Substitutions in a minibinder against a MarR family transcriptional regulator

The target was a MarR family transcriptional regulator with this sequence: MTLIKIKRVYEDPEPTDGYRVLVDRLWPRGMKKEHLKYDAWEKGITPSSELRKWFHENPIGNWESFSAMYRKELETSEAVQDFLTKIKSYETITLLYASKEPVRNHARILQQFLETHLGES

The starting minibinder was: DAEEELEEIQEGLTENSDEYSEKLSQAADLLREYRENAASPEELIKFLKRLISVLKELRKRVGNEDADLYDELNDILEEAEEILKAAQS

Co-folded model of the target and the binder:
């Protein structure tokens, strides 16, 4: 069963990271292309533009609704189904994100969703 | 240097759209760094005019098909224009 980690893009890469996937919509600030070690950039499994904009209007107040809406987007996404199939061939993947927020960030929701659905092939 | 990085961004605009977000991120970082470290007001004004030109070209190529990128670009462009206006007064 694939191990799924999350890590900020600014943390040092480790050999135990496995397949490294950037899961932000926009390229991280302060990160040169040559310095970020990543294997894939999966924009299609990130929250929709409308959901992101709505969340950022009031991050604390909107977090619970954002979480529910993002999970619903993931449930109906062909990109997520393709991604789930792809990652089964790896021992470990690491989802990379830029946000400073350790709890209220989409990468944590994505991690939990993928963990729940990996056994459903 | 800043001018060389700006040329690299401009040259990259002819490449595929997956790199526009990276080019915008580079431009934003460059704006922040050069604002504080320009050798003279005249060099800052010259740099800002070039950066704004590059950002406007990037905006044309992005269009409104990528709302996140388009909105981020407009925010950075507005910031650059405000700094230019202040530097010219």
């Amino acid at each position: 069963m694939t191990l799924i980690k999350i890590k900020r893009v600014y943390e040092d890469p480790e050999p135990t990271d496995g397949y490294r996937v950037l899961v932000d919509r926009l390229w991280p600030r302060g990160m040169k292309k040559e310095h970020l070690k990543y294997d894939a950039w999966e924009k299609g499994i990130t929250p929709s533009s409308e959901l992101r904009k709505w969340f950022h209007e009031n991050p604390i107040g909107n977090w619970e609704s954002f979480s529910a809406m993002y999970r619903k987007e993931l449930e109906t996404s062909e990109a997520v189904q393709d991604f789930l199939t792809k990652i089964k061939s790896y021992e470990t993947i690491t989802l990379l994100y830029a946000s400073k927020e350790p709890v209220r960030n989409h990468a944590r929701i994505l991690q939990q969703f993928l963990e729940t659905h990996l056994g459903e092939s | 240097d800043a001018e060389e990085e700006l040329e690299e961004i401009q040259e990259g605009l002819t490449e595929n759209s997956d790199e526009y977000s990276e080019k915008l991120s580079q431009a934003a970082d460059l704006l922040r760094e050069y604002r504080e470290n320009a050798a003279s007001p005249e060099e800052l004004i010259k740099f800002l005019k070039r950066l704004i030109s590059v950002l406007k070209e990037l905006r044309k190529r992005v269009g409104n098909e990528d709302a996140d990128l388009y909105d981020e670009l407009n925010d950075i462009l507005e910031e650059a224009e405000e700094i230019l206006k202040a530097a010219q007064s």

All structures and binding outcomes described here were predicted by computation, and none was measured in an assay.

The first design changed the binder from E to N at position 15 and E to K at position 36, and the pair was predicted to reduce affinity. Neither E15, in a loop, nor E36, on helix 2, had held a steady contact with the target. The variant could not be placed reliably, so the contacts offered no explanation. The starting design remained the running best.

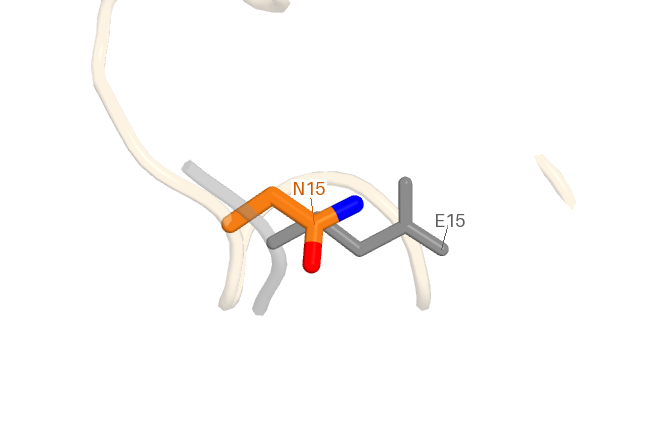
E to N at position 15, with the old side chain gray and the new one orange; target residues, blue in close-ups, are too distant to appear here. Throughout, dashed lines are the polar contacts of just the one model drawn; the description keeps to bonds found in a majority of the models.

D to E at position 66 left the binder likely on par with the running best. This loop position made no lasting target contact with either acid, and the substitution was not kept.

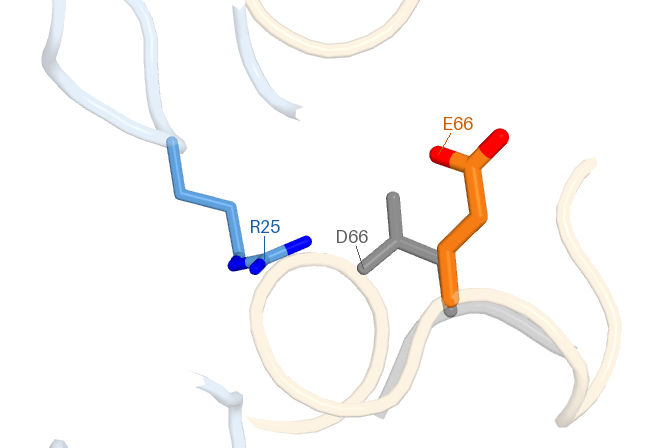
D to E at position 66, with target R25.

With S to L at position 21 and E to D at position 72, predicted affinity fell sharply. Binder S21 had hydrogen-bonded to the backbone of target W27, while E72 had rested against target L26 and formed a salt bridge with R29. Leucine has no hydroxyl and aspartate has less reach, so either could have been responsible, but the variant gave no dependable complex to inspect.

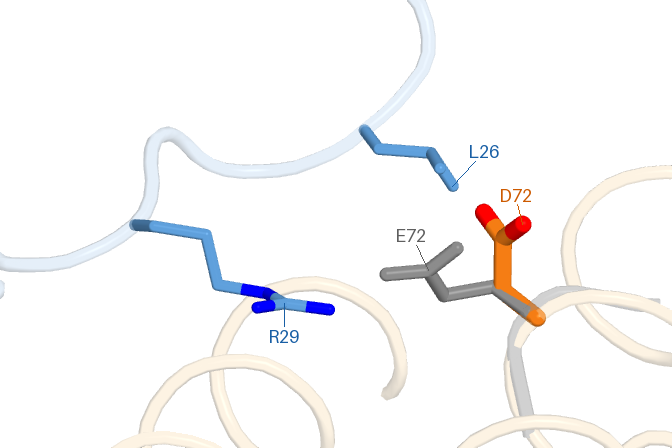
E to D at position 72, overlaid on the earlier design's pose, with target L26 and R29.

E to I at position 22 brought a large computed gain in affinity. The glutamate on helix 2 had lain against target W27 and K33. Isoleucine kept those contacts and also reached target W41, against which binder D18 now settled too. A branched hydrocarbon probably suited the tryptophan rings and the aliphatic stem of the lysine better than a carboxylate did. This became the running best.

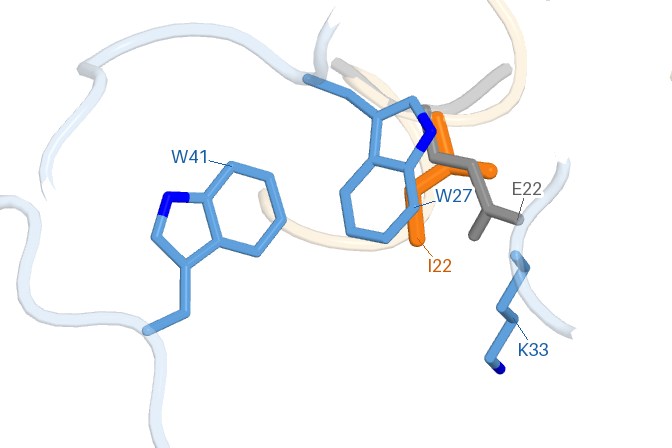
E to I at position 22, with target W27, K33 and W41.

L to R at position 69 was modelled as a strongly affinity-reducing change. Binder L69, on helix 4, had made a hydrophobic contact with target L26. No reliable arrangement emerged for the variant, but I would infer that a positive charge was a poor match for that leucine, on a surface already rich in arginine and lysine.

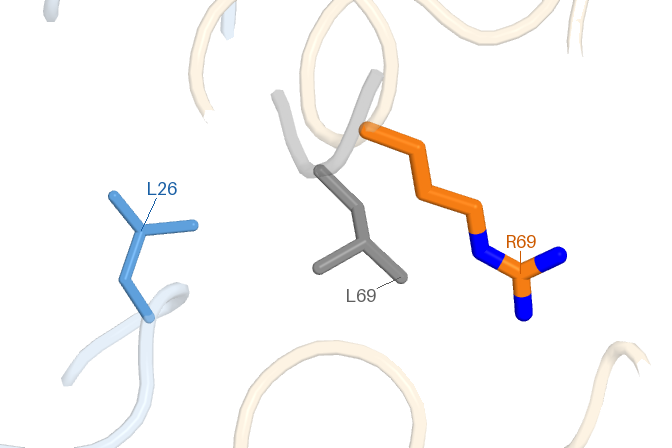
L to R at position 69, with target L26.

D to W at position 18, I to F at position 22 and D to N at position 68 gave what was likely a far poorer binder than the running best. Binder D18 had touched target W41 and paired with K43, and I22 had sat against the tryptophans. D68 had formed salt bridges with target R25 and R52 and a hydrogen bond with S49. Lost charge and added bulk were both plausible causes, and with no trustworthy complex I could not choose between them.

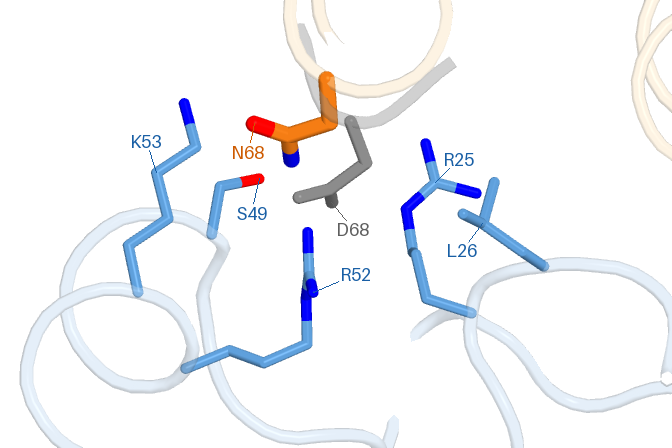
D to N at position 68, overlaid on the earlier design's pose, with target R25, L26, S49, R52 and K53.

After S to A at position 25 and E to K at position 78, predicted affinity increased. Binder S25 had leaned on target W27 and hydrogen-bonded to the backbone of P28, whereas alanine kept only the tryptophan contact. Position 78 had no steady partner before or after. A methyl may have suited the ring well enough to offset the lost hydrogen bond, though neither substitution was tested alone. Both were carried forward.

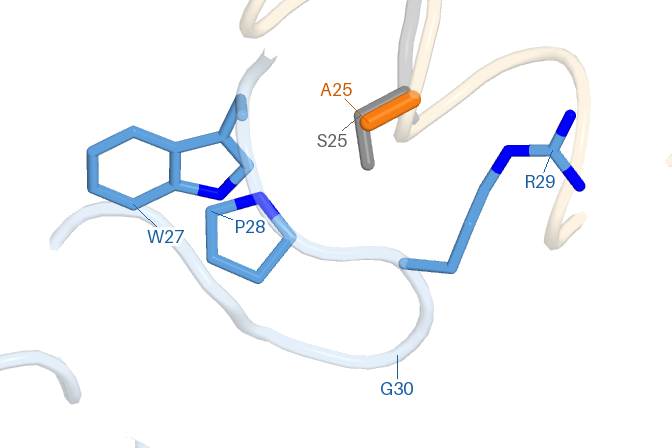
S to A at position 25, with target W27, P28, R29 and G30.

The design with D to E at position 68, L to E at position 69 and I to V at position 76 showed a large computed loss in affinity. Binder E68 still paired with target R52 and touched R25 and now L26, but the R25 salt bridge and S49 hydrogen bond were gone. E69 put a charge against target L26, and V76 lost a glancing contact with R29. Elsewhere, binder D18 let go of target W41 and K43, while binder D29 gained a salt bridge to target R29. This suggested that the placement of acids mattered more than their number.

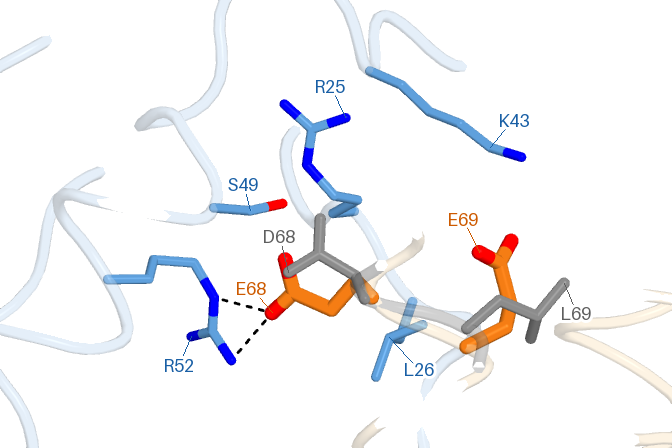
D to E at position 68 and L to E at position 69, with target R25, L26, K43, S49 and R52.

Together, I to F at position 22, A to V at position 25 and I to Q at position 76 were predicted to be strongly affinity-reducing. Binder I22 and A25 had both rested on target W27, while I76 had only grazed R29. Enlarging both neighbours of the tryptophan may have crowded it, although the modelled complex was too uncertain to show this.

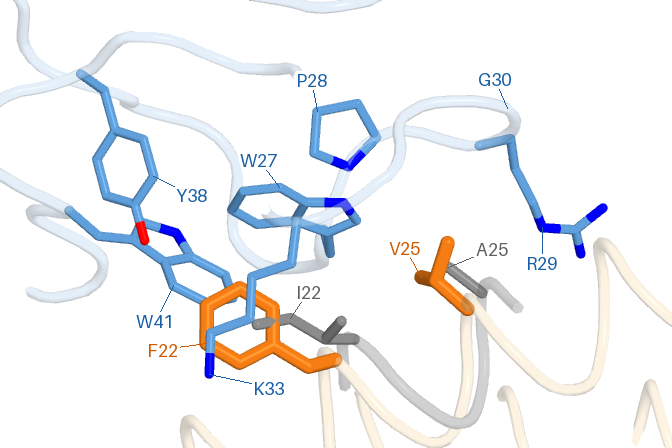
I to F at position 22 and A to V at position 25, with target residues including W27, K33 and W41.

A to G at position 25 and D to N at position 71 likely made a much poorer binder than the running best. Glycine lost the contact with target W27 and merely brushed R29. Asparagine reduced the salt bridge with target K53 to a faint touch, and binder D68 no longer lay closely against target R52. The missing methyl, the missing charge and glycine's weak helix preference could each have contributed.

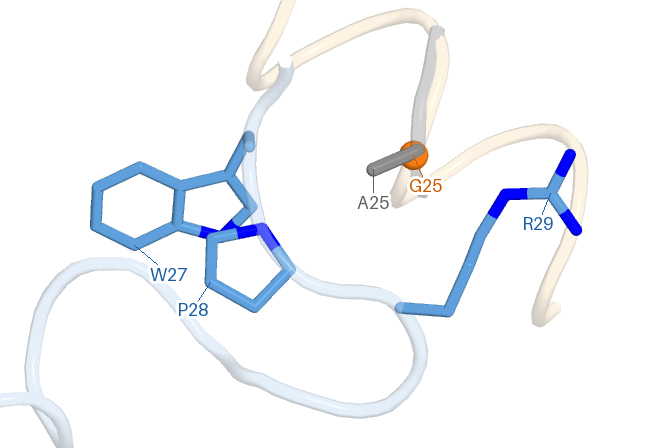
A to G at position 25, with target W27, P28 and R29.

With Y to Q at position 34, P to K at position 41 and R to K at position 61, predicted affinity was roughly maintained. None of these binder positions on helices 2 and 3 engaged the target steadily in either form, and the running best was unchanged.

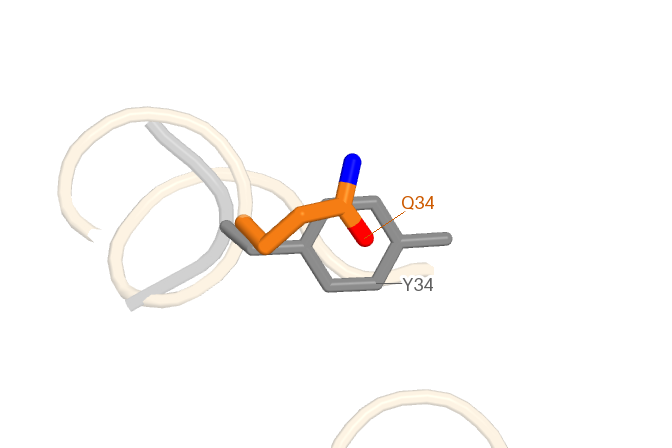
Y to Q at position 34, with no target residue near enough to draw.

I to V at position 9 and I to E at position 22 produced a large loss in computed affinity. Position 9, on helix 1, had no stable target contact either way. Restoring glutamate at 22 kept target W27 and K33 but cost both that residue and binder D18 their contact with W41. This mirrored the earlier single substitution, making position 22 the likely cause.

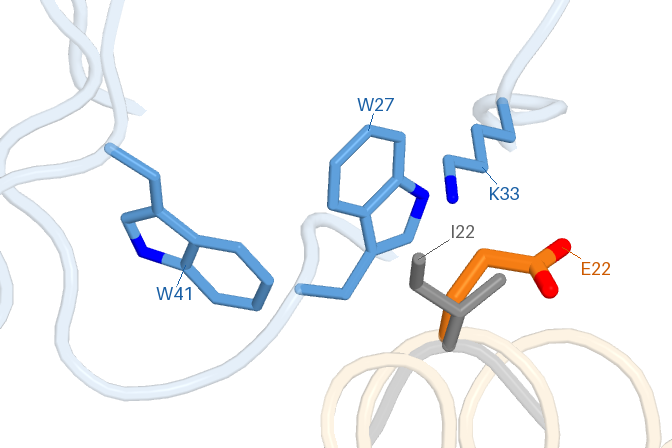
I to E at position 22, with target W27, K33 and W41.

Combining A to Y at position 28, D to N at position 68, D to Q at position 71 and E to Y at position 72 was predicted to reduce affinity greatly. Binder A28 had sat against target R29, and the acids had paired with target R25, R52, K53 and R29. The variant found no convincing placement, perhaps because helix 4 had lost so much complementary charge, though the bulky tyrosines could also have interfered.

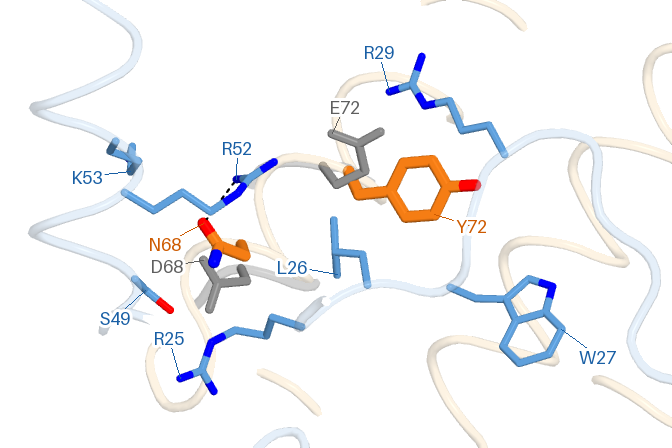
D to N at position 68 and E to Y at position 72, with target residues including R25, L26, R29 and R52.

G to V at position 12, R to K at position 35, L to A at position 48 and A to E at position 67 gave a likely better binder than the running best. Of these, only E67 engaged the target steadily, through a new salt bridge with K53. Binder E79 also gained a salt bridge with target R29, while D68 lost its close packing against R52 but kept the charge pair. The new pairings may have helped, but so might the substitutions outside the interface. All four were carried forward.

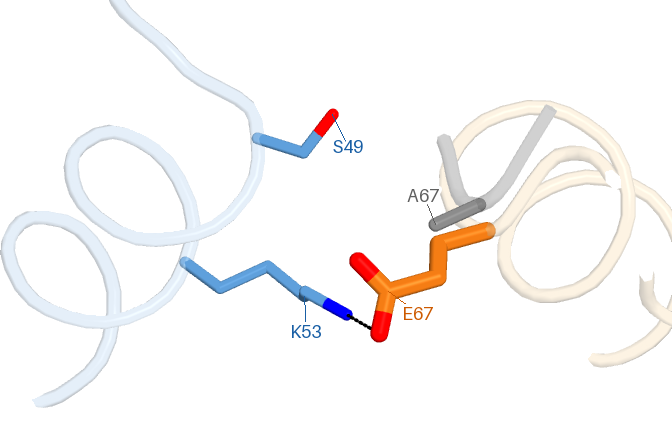
A to E at position 67, with target S49 and K53.

With A to G at position 25, A to F at position 28, E to R at position 67 and D to G at position 68, expected affinity dropped steeply. The design removed the methyl on target W27, added bulk beside R29, reversed the charge facing K53 and deleted the carboxylate that had held R25, S49 and R52. Any of these could have hurt, and no credible complex was obtained.

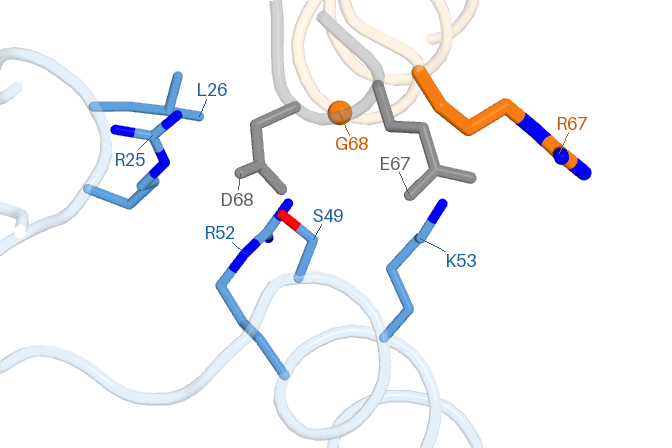
D to G at position 68 and E to R at position 67, overlaid on the earlier design's pose, with target R25, L26, S49, R52 and K53.

Q to R at position 10, S to E at position 53 and E to P at position 67 yielded a predicted gain in affinity. Binder positions 10 and 53 had no persistent target contacts. Proline gave up the salt bridge with target K53 and only grazed S49, so that bridge was evidently dispensable and the contacts did not explain the gain. Proline might have steadied the start of helix 4, but its effect was not isolated. All three were kept.

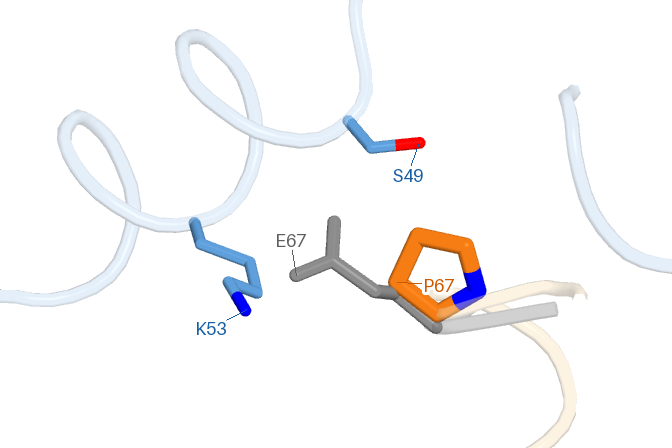
E to P at position 67, with target S49 and K53.

That design was the best overall, with a confidently modelled interface and far better predicted binding than the start. Its sequence was: DAEEELEEIREVLTENSDEYSIKLAQAADLLREYKENAASPEELIKFAKRLIEVLKELRKRVGNEDPDLYDELNDILKEAEEILKAAQS

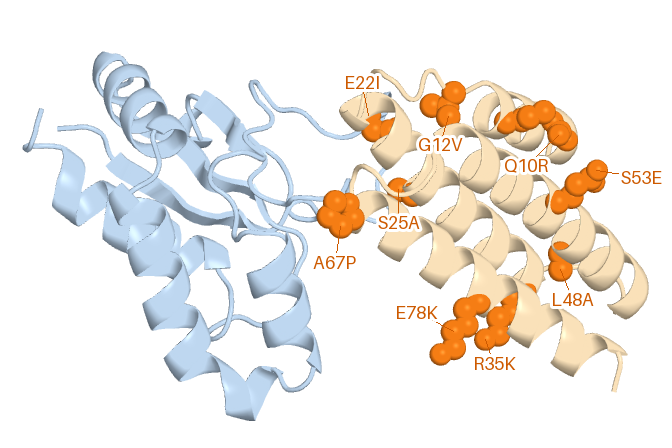
The whole final complex, with the target pale blue, the binder pale orange and side chains that differ from the start as orange spheres.

The predictions favored a binder that met this target with compact nonpolar side chains and well-placed acids. On helix 2, the clearest preference was isoleucine at 22, against target W27, K33 and W41, with alanine at 25 on W27 and alanine at 28 beside R29 supported less directly. Around them, binder S17 and D18 engaged target K43, E19 paired with K33, and S21 and D29 hydrogen-bonded to the target backbone. On helix 4, the favored designs kept aspartate at 68 for target R25, S49 and R52, leucine at 69 for L26, aspartate at 71 for K53, and glutamates at 72 and 79 for R29.

The clearest things to avoid were glutamate at binder position 22 and arginine at 69. Glycine at 25, extra bulk at 22, 25 or 28, and neutralizing or resizing the acids at 68, 71 and 72 were also disfavored, though these were tested only alongside other substitutions.